Researcher: The target is an AAA family ATPase; the sequence may be just one domain of it.

Target sequence: MTTLHLMVGLPGAGKTTLARQLAAEQRALRLTPDEWMIPLFGAPDVNGRRDVLEGRMLALALEAVRLGIDVVLDFGCWSRDERSAVRSLTEAAGAVFRLVYLPVEPAAQRARIDRRREPALRIGDAELAQARALFEEPDRAETDGRAVDNPPAGSASWEEWAAARWPGLTQN

Starting nanobody, numbered sequentially along the chain: QVQLVESGGGLVQAGGSLRLSCAASGFIFSIDIMAWYRQAPGKEREWVAAIKVSSGIIKYADSVKGRFTISRDNAKNTVYLQMNSLKPEDTAVYYCYVQTSRSYWGQGTQVTVSA

In silico complex, binder last:
Amino acid sequence: MTTLHLMVGLPGAGKTTLARQLAAEQRALRLTPDEWMIPLFGAPDVNGRRDVLEGRMLALALEAVRLGIDVVLDFGCWSRDERSAVRSLTEAAGAVFRLVYLPVEPAAQRARIDRRREPALRIGDAELAQARALFEEPDRAETDGRAVDNPPAGSASWEEWAAARWPGLTQN
Amino acid sequence: QVQLVESGGGLVQAGGSLRLSCAASGFIFSIDIMAWYRQAPGKEREWVAAIKVSSGIIKYADSVKGRFTISRDNAKNTVYLQMNSLKPEDTAVYYCYVQTSRSYWGQGTQVTVSA
Repeated sequence: MTTLHLMVGLPGAGKTTLARQLAAEQRALRLTPDEWMIPLFGAPDVNGRRDVLEGRMLALALEAVRLGIDVVLDFGCWSRDERSAVRSLTEAAGAVFRLVYLPVEPAAQRARIDRRREPALRIGDAELAQARALFEEPDRAETDGRAVDNPPAGSASWEEWAAARWPGLTQN
Repeated sequence: QVQLVESGGGLVQAGGSLRLSCAASGFIFSIDIMAWYRQAPGKEREWVAAIKVSSGIIKYADSVKGRFTISRDNAKNTVYLQMNSLKPEDTAVYYCYVQTSRSYWGQGTQVTVSA
């Protein structure tokens, strides 16, 4: 059955390494915004354009699964709402949604971050604590595929919510 | 060039309020996180409030929940910290923080809360 895998994890969890392995094993299309942002815009973080690109990549992912192609989506979906939206859109496309959550213990995370070659990419303990606070860790219901969340107040559907979150999803 | 300019610090009596602003300019990159940190003399720097810009998640340190509010002006790339019910313990240098693929720090603004 055609599957969309959503990679979820904090910095230092090994998410990119696993994403590459999974894509090779499944012959899946791997979609990682950084790899597109740099060739298109010369930098990994151009103001406002990453959200649009992620929308286009999500649209591409949904088209791929409709064509029977497995996908590995390596977005920064730290919120439960983002993950619920991708699940809803994937299931509406007739594909299986799989959340691939890589937890990392604080000590192991710290060790992996400290080994980064570029000092500007290293982050301190306060930044790690802040990142963990912002990260909505998937619970058992979410990782087991049993979570069925409604969109937040103000959106009638996950399709509507996702279009607002990712402006590029529904290009005119 | 990237610049983070804080303003709004100063001296205030306990129970008072201050509003900090941080104007972010020179960014052509997608901003991932905007936050406020603080450092009191002789203490480690600690995060106070943060926004994950793309998802809209907002979080506060326990010590300031219910008293401080972080917000941003999307049009101006400006982040604010409304500080109410200030206590002497809130006395610190407050730093604006922006994360893209890299971390950027402001110069800091002093907040002093007198008893």

The structures and effects discussed here are all computed, from predicted complexes judged at the binding interface, and none is measured.

Trial 1 makes one CDR2 mutation, S55E. How does the binder then compare with the starting design in its predicted binding to the target?

Modeller: It is predicted to bind far worse, so the starting design stays the best so far. There, the binder's S55 sits lightly against the target's S79 and E82. With E55 the model can't place the binder reliably, so there are no new contacts to read. A likely reason is that a larger, negatively charged side chain is unwelcome so near the acidic E82.

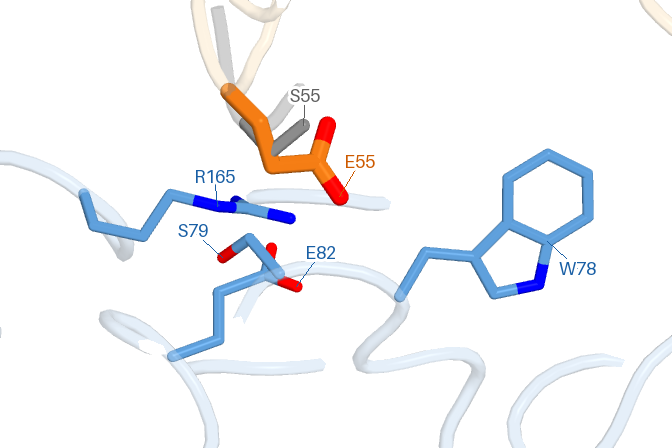
Close-up of S55E, old side chain gray and new one orange, with target residues W78, S79, E82 and R165 in blue. Only one of the repeated predictions is pictured each time, with dashes for its possible hydrogen bonds; the text goes by what most predictions agree on, which may be fewer bonds.

Researcher: Trial 2 combines S30A in CDR1, A50N in CDR2 and T100I in CDR3. Would you rate the set positive, negative or null for affinity?

Modeller: Strongly negative, by the prediction; the starting design remains the best. Its S30 rests on the target's D45 and its side chain hydrogen-bonds to the backbone of V46. A50 packs on Q130 and L134, and T100 only grazes D45. The variant's placement is too uncertain to show what replaces these. Alanine can't make S30's side-chain hydrogen bond, which may contribute, but the three mutations can't be separated.

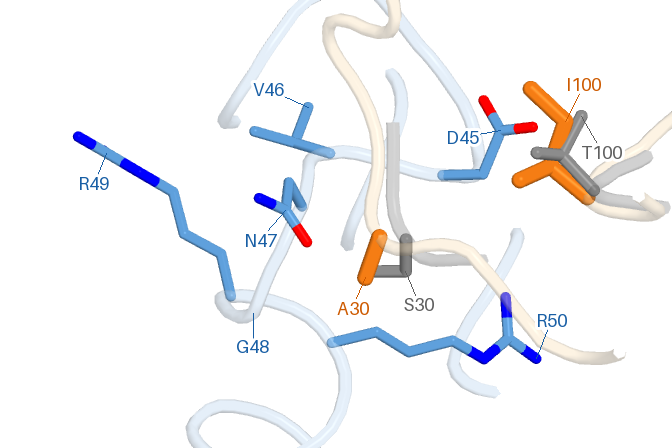
Close-up of S30A and T100I, the variant laid onto the earlier design's pose, with target residues D45, V46, N47, G48, R49 and R50.

Researcher: Trial 3 changes only F29Y, in CDR1. Is the binder improved?

Modeller: Apparently not; predicted binding is about the same, and the best design so far doesn't change. F29 packs on the target's A43, D45 and V46, and Y29 packs on the same three. The aromatic ring is kept, which probably explains the small effect. Two hydrogen bonds do vanish nearby, from S30 to the backbone of V46 and from the backbone of S101 to D45, with no clear predicted cost.

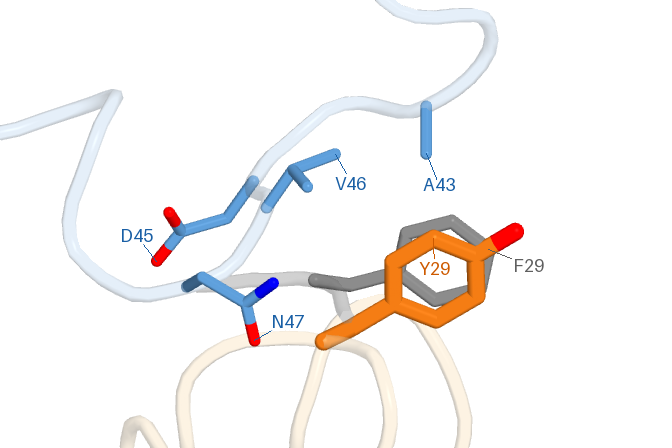
Close-up of F29Y, with target residues A43, D45, V46 and N47.

Researcher: Trial 4 takes I28L in CDR1, I58T in CDR2 and T100V in CDR3 together. Does this variant lose affinity for the target?

Modeller: Yes, a great deal is predicted to be lost, and the starting design is still the best. I28 pairs backbone to backbone with the target's N47, I58 has no steady contact, and T100 barely meets D45. The variant gets no trustworthy placement, so the contacts don't say which mutation does the harm.

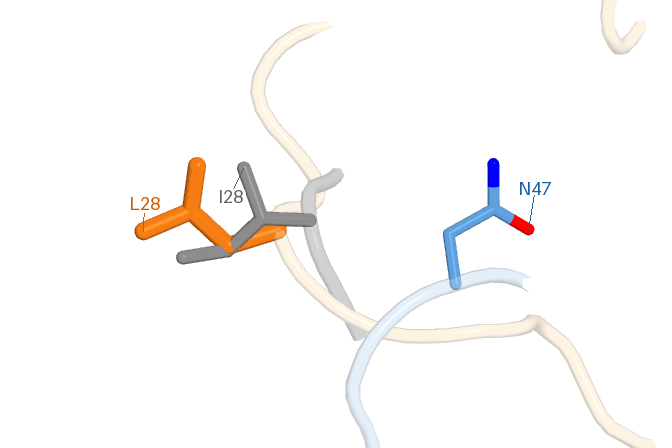
Close-up of I28L, the variant laid onto the earlier design's pose, with target residue N47.

Researcher: Trial 5 pairs I31V in CDR1 with S54G in CDR2. How does it compare with the best design so far?

Modeller: It is predicted to bind better, and it becomes the best design so far. Residue 31 has no steady target contact before or after. S54 only brushes D51, E82 and R165, whereas the backbone of G54 hydrogen-bonds to R165. Next door, S55 gains a hydrogen bond to E82, and I57 now packs on W78. Glycine's lack of a side chain may let this loop sit closer, though the pair was never split.

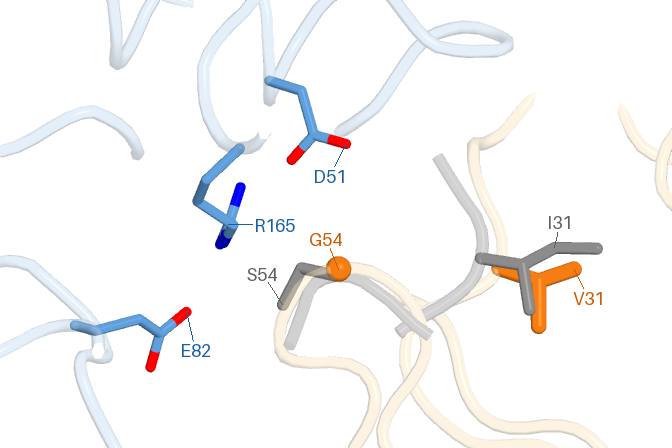
Close-up of S54G and I31V, with target residues D51, E82 and R165.

Researcher: Starting from that design, trial 6 makes I28L and T100V, without I58T this time. Positive, negative or null?

Modeller: Negative, most likely, so V31 and G54 are kept and these two are dropped. The contacts don't explain it. L28 keeps the backbone pairing with the target's N47 and adds packing on it, while V100 gains packing on D45. More contact, then, doesn't guarantee a better prediction.

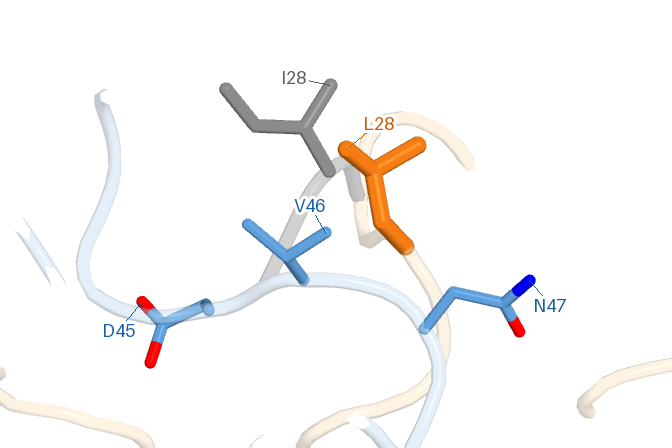
Close-up of I28L, with target residues D45, V46 and N47.

Researcher: Trial 7 brings F29D and S30K in CDR1 together with R102G in CDR3. Does that improve the binder?

Modeller: It appears so; binding is predicted to be better, and all three mutations are carried forward. The binder shifts on the target. F29 gives up its packing on D45, and D29 only skims P44. S30 loses its hydrogen bonds to D45 and to the backbone of V46 and G48, while K30 lies along R50 despite the like charges. G102 lightly touches R117, L121 and I123.

The shift breaks the I28 pairing with N47 and Y37's hydrogen bond to Q130. In return, I33 packs on A131, Q99 on I123, and S103 pairs backbone to backbone with L121. That new CDR3 contact probably helps, but no single mutation can be credited.

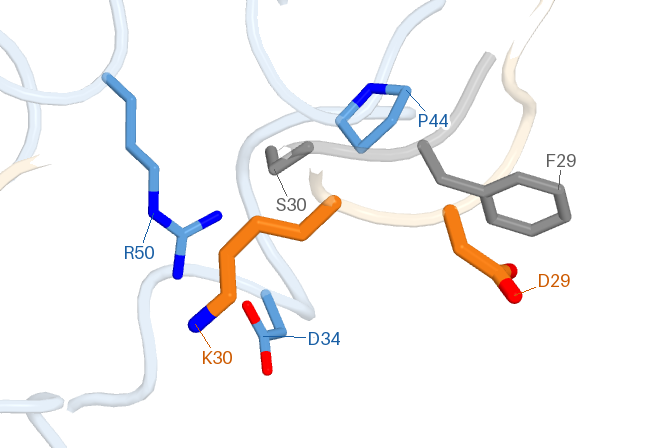
Close-up of S30K and F29D, the old binder laid onto the new pose, with target residues D34, P44 and R50.

Researcher: Trial 8 returns to position 55 with S55K alone. Does the variant lose affinity?

Modeller: Yes, heavily, according to the prediction, and S55 stays. In the best design so far, S55 hydrogen-bonds to the target's E82. K55 instead falls loosely near S79, D81 and E136, in a different binding pose. Its positive charge might have been expected to suit these acids, yet no salt bridge forms. With E55 also failing, the extra size looks like the shared problem.

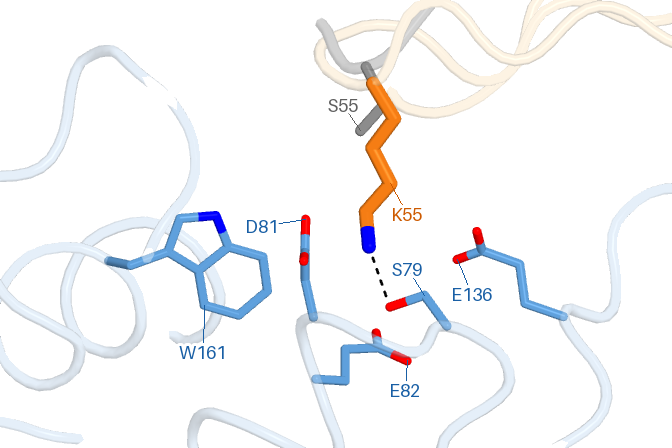
Close-up of S55K, the old binder laid onto the new pose, with target residues S79, D81, E82, E136 and W161.

Researcher: Trial 9 joins D29Y in CDR1 with Y97F and S101I in CDR3. How does it compare with the best design so far?

Modeller: Far worse, by the prediction, so none of the three is kept. Y29 packs on P44, and F97 still packs on E127 while adding Q130. I101, however, loses the backbone hydrogen bond that S101 makes to R117. The pose also shifts, costing the S103 pairing with L121 and the packing of I33 on A131 and Q99 on I123. Those losses probably outweigh the added aromatic contact; which mutation causes them is unresolved.

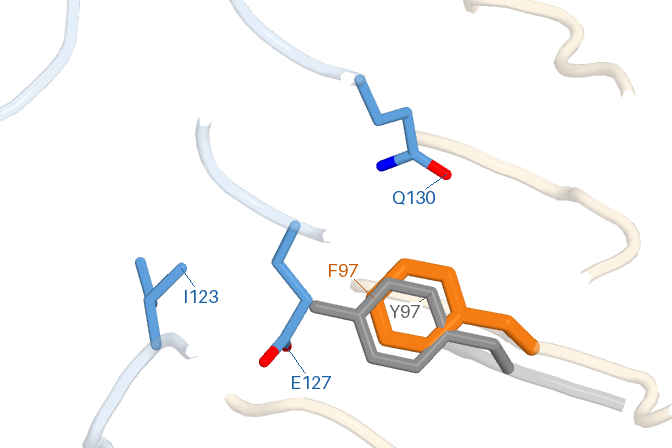
Close-up of Y97F, with target residues I123, E127 and Q130.

Researcher: Trial 10 puts G54K in CDR2 and G102L in CDR3. Would you call that positive, negative or null?

Modeller: Clearly negative, as modelled, and both glycines stay. K54 forms a salt bridge with the target's D51, but it also crowds R165, a like charge, and the backbone hydrogen bond from G54 to R165 is gone. L102 has no steady contact. The pose moves, and K30 leaves R50 while I33 leaves W78. One new salt bridge seemingly can't pay for all that.

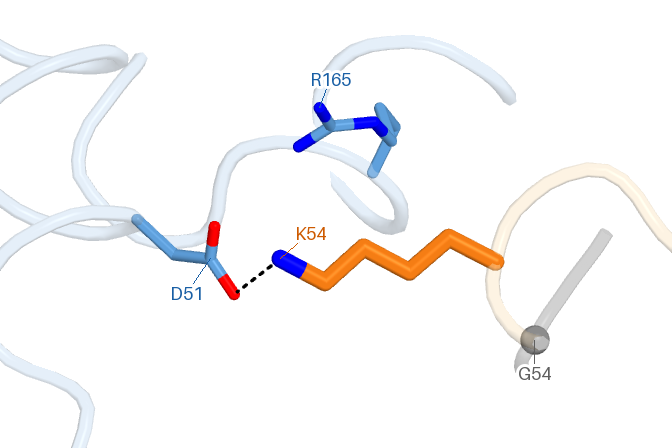
Close-up of G54K, the old binder laid onto the new pose, with target residues D51 and R165.

Researcher: Trial 11 combines I33V in CDR1 with G102R and S103R in CDR3. Is the binder improved?

Modeller: It appears not; predicted binding worsens greatly, and the best design so far stands. I33 packs on W78, A131 and L134, but the smaller V33 reaches only L134. S103 pairs with the backbone of L121, and its side chain bonds to the backbone of L121 and R122. R103 swaps these for a salt bridge with E127 and a bond to the backbone of A120. R102 finds no steady contact, and the pose shifts. Lost hydrophobic packing at 33 may matter, but so may either arginine.

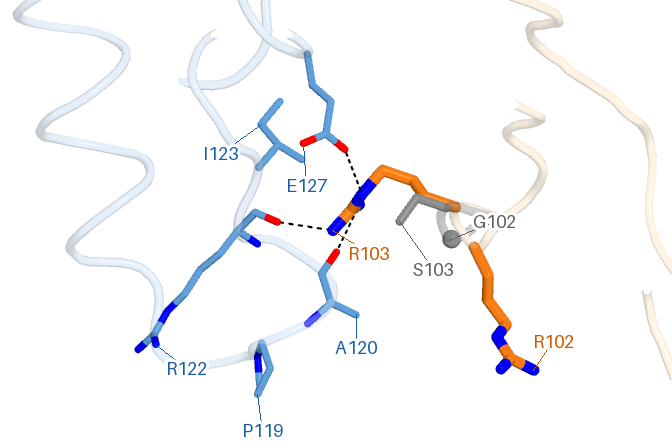
Close-up of S103R and G102R, the old binder laid onto the new pose, with target residues P119, A120, R122, I123 and E127.

Researcher: Trial 12 makes D29S, K59L and S101D, one in each CDR. Does this variant lose affinity?

Modeller: No, affinity is predicted to be about the same, and the best design so far is unchanged. S29 touches P44 and R117 as loosely as D29 touches P44. L59 packs on A133 as well as L134, and D101 makes a salt bridge with R117 in place of the backbone hydrogen bond from S101. Meanwhile, S55 loses its hydrogen bond to E82. Gains and losses may simply cancel.

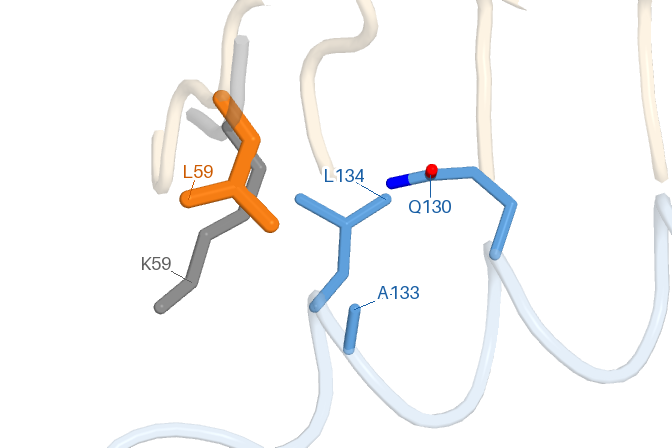
Close-up of K59L, with target residues Q130, A133 and L134.

Researcher: Trial 13 groups F27P and I28T in CDR1 with S55T in CDR2. How does it compare?

Modeller: It is predicted to bind far worse, so none is adopted. F27 and I28 each graze P44, and P27 and T28 lose even that. T55 is only slightly bigger than S55, yet the hydrogen bond to E82 becomes a loose touch on S79 and E82. The pose shifts, and I33 comes off W78. Losing the E82 bond fits the decline, though the trio can't be untangled.

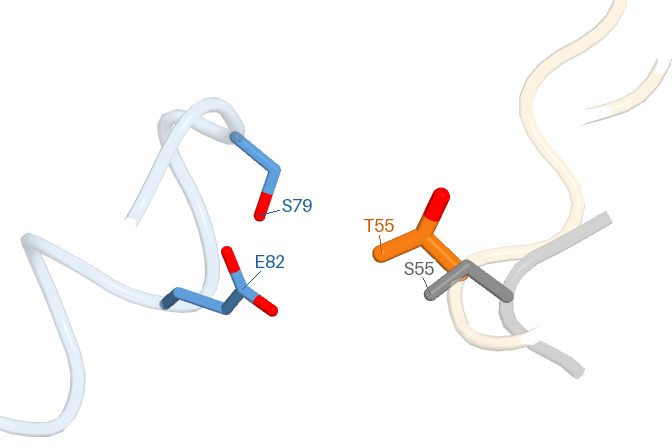
Close-up of S55T, the old binder laid onto the new pose, with target residues S79 and E82.

Researcher: Trial 14 tries I57L in CDR2 and S101A in CDR3. Positive, negative or null for affinity?

Modeller: Null, most likely, and the best design so far is retained. L57 packs on the same W78, S79, L134 and E136 as I57, being a similarly sized hydrophobic residue. A101 keeps the hydrogen bond to R117, which comes from the backbone and so doesn't need the serine side chain.

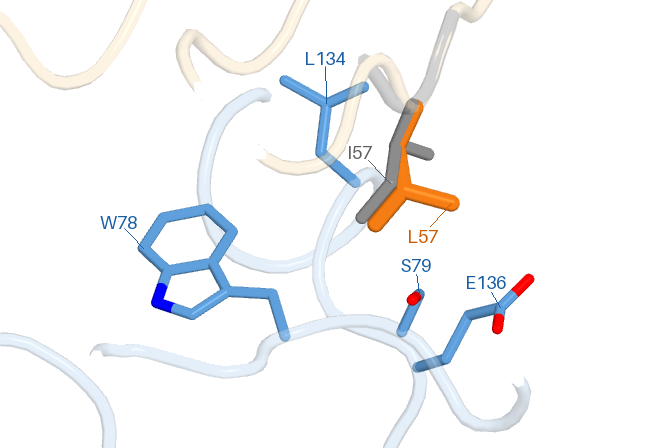
Close-up of I57L, with target residues W78, S79, L134 and E136.

Researcher: Trial 15 makes a single CDR1 mutation, I28D. Does it improve the binder?

Modeller: It appears so; binding is predicted to be better, and D28 joins the best design so far. I28 merely grazes P44, while D28 forms a salt bridge with R117, an attraction of opposite charges that likely drives the gain. Nearby, V31 now packs on D45 and its backbone hydrogen-bonds to it, and the framework residue N74 hydrogen-bonds to D51. With only one mutation made, the predicted gain belongs to it.

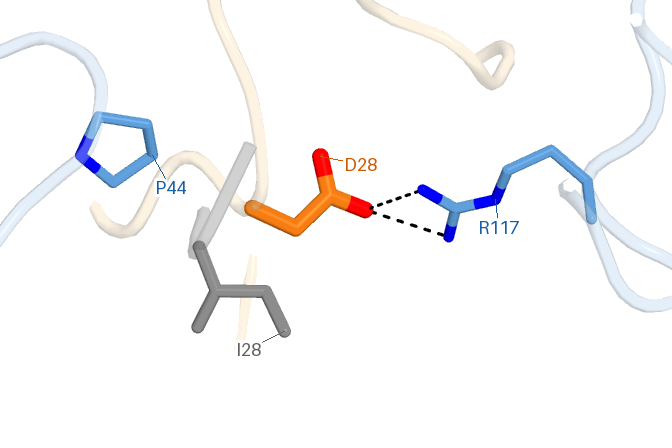
Close-up of I28D, with target residues P44 and R117.

Researcher: Trial 16 has V31I in CDR1 with S55Y and I57M in CDR2. Does the variant lose affinity?

Modeller: Yes, a large loss is predicted, and the three are discarded. Y55 packs broadly, on S79, E82, W161 and R165, and hydrogen-bonds to D81. But I31 loses V31's contacts with D45, M57 no longer packs on W78 or S79, and both the D28 salt bridge and the G54 bond to R165 disappear. The bulky tyrosine may be prying the loop away, though its partners could share the blame.

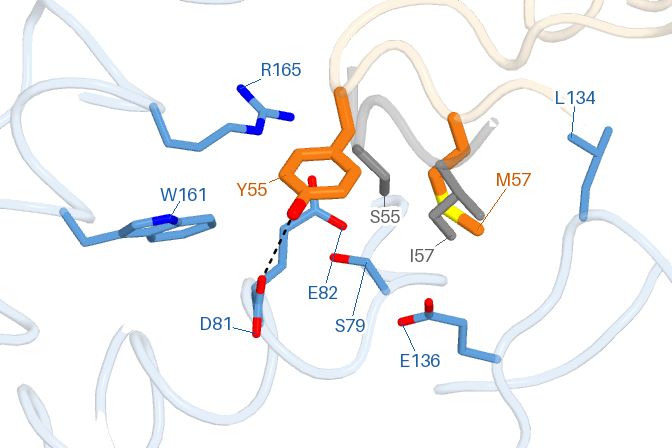
Close-up of S55Y and I57M, with target residues S79, D81, E82, L134, E136, W161 and R165.

Researcher: Trial 17 pairs V31I with G54K. How does it compare with the best design so far?

Modeller: Far worse, by the prediction, so V31 and G54 remain. K54 again gains a salt bridge with D51, again sits near the like-charged R165, and again costs the backbone bond to R165. I31 drops the contacts with D45, and as the pose shifts D28 loses R117 and K30 loses R50. The lysine's charge and bulk beside R165 are a plausible cause, but I31 may contribute.

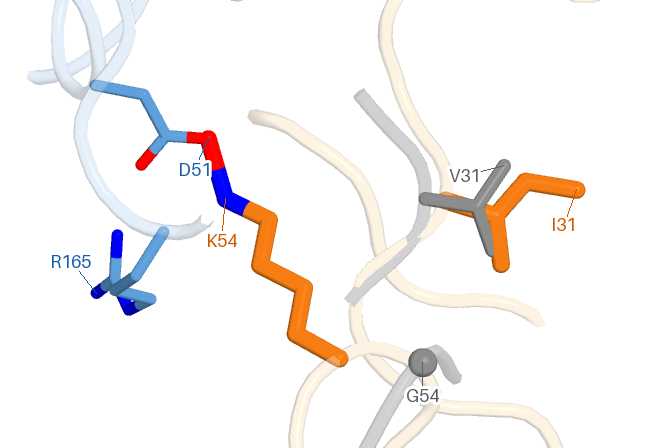
Close-up of G54K and V31I, the old binder laid onto the new pose, with target residues D51 and R165.

Researcher: Trial 18 sets F27H in CDR1 beside S101D and S103M in CDR3. Positive, negative or null?

Modeller: Strongly negative, as predicted, and none is kept. H27 loses F27's light touch on P44 and D45. D101 has no steady contact, where S101 hydrogen-bonds to R117. M103 packs on R122 and I123 but loses S103's hydrogen bonds with L121 and R122; its nonpolar side chain can't replace the serine's. D28 also loses its salt bridge. The S103 change is a reasonable suspect, not a proven one.

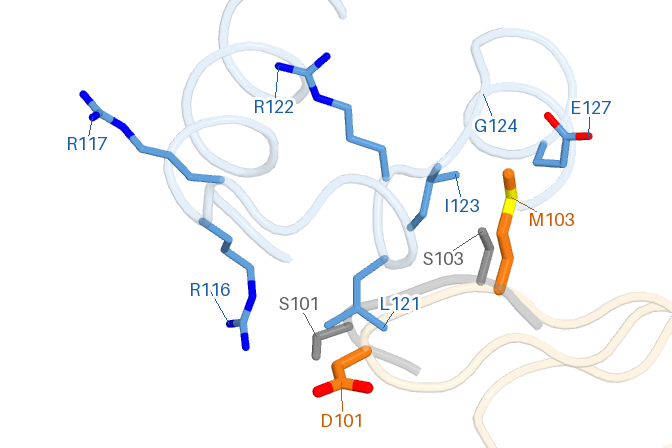
Close-up of S103M and S101D, with target residues R116, R117, L121, R122, I123, G124 and E127.

Researcher: Which design finishes as the best?

Modeller: The one from trial 15, carrying I28D, F29D, S30K, I31V, S54G and R102G. It is predicted to bind far better than the starting design.

Final nanobody: QVQLVESGGGLVQAGGSLRLSCAASGFDDKVDIMAWYRQAPGKEREWVAAIKVGSGIIKYADSVKGRFTISRDNAKNTVYLQMNSLKPEDTAVYYCYVQTSGSYWGQGTQVTVSA

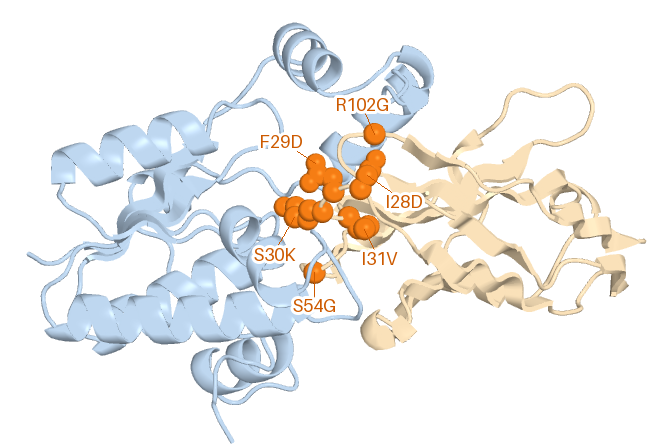
The whole final complex, target pale blue and binder pale orange, with side chains that differ from the start as orange spheres.

Researcher: What, then, does this target want from a binder?

Modeller: The predictions favor an acid at 28 to meet the target's R117; that is the clearest lesson, because I28D was tested alone. They favor a small serine at 55, hydrogen-bonded to E82: glutamate and lysine each failed alone, and threonine and tyrosine failed in company. Glycine at 54 suits the backbone contact with R165, and lysine there sat in two failing sets.

In CDR3, S103 appears to anchor the binder to L121 and R122, and both sets replacing it did far worse. Position 101 tolerates alanine, while aspartate gave mixed results in different sets. Hydrophobic side chains fit at 33 and 57, against W78 and L134; leucine serves as well as isoleucine at 57. K30 lies along R50 and V31 meets D45, but both arrived in groups, so their own worth is unsettled.

What to avoid is bulk or charge forced into the tight CDR2 turn at 54 and 55, and any new contact bought by giving up the bonds to R117, L121 or R165.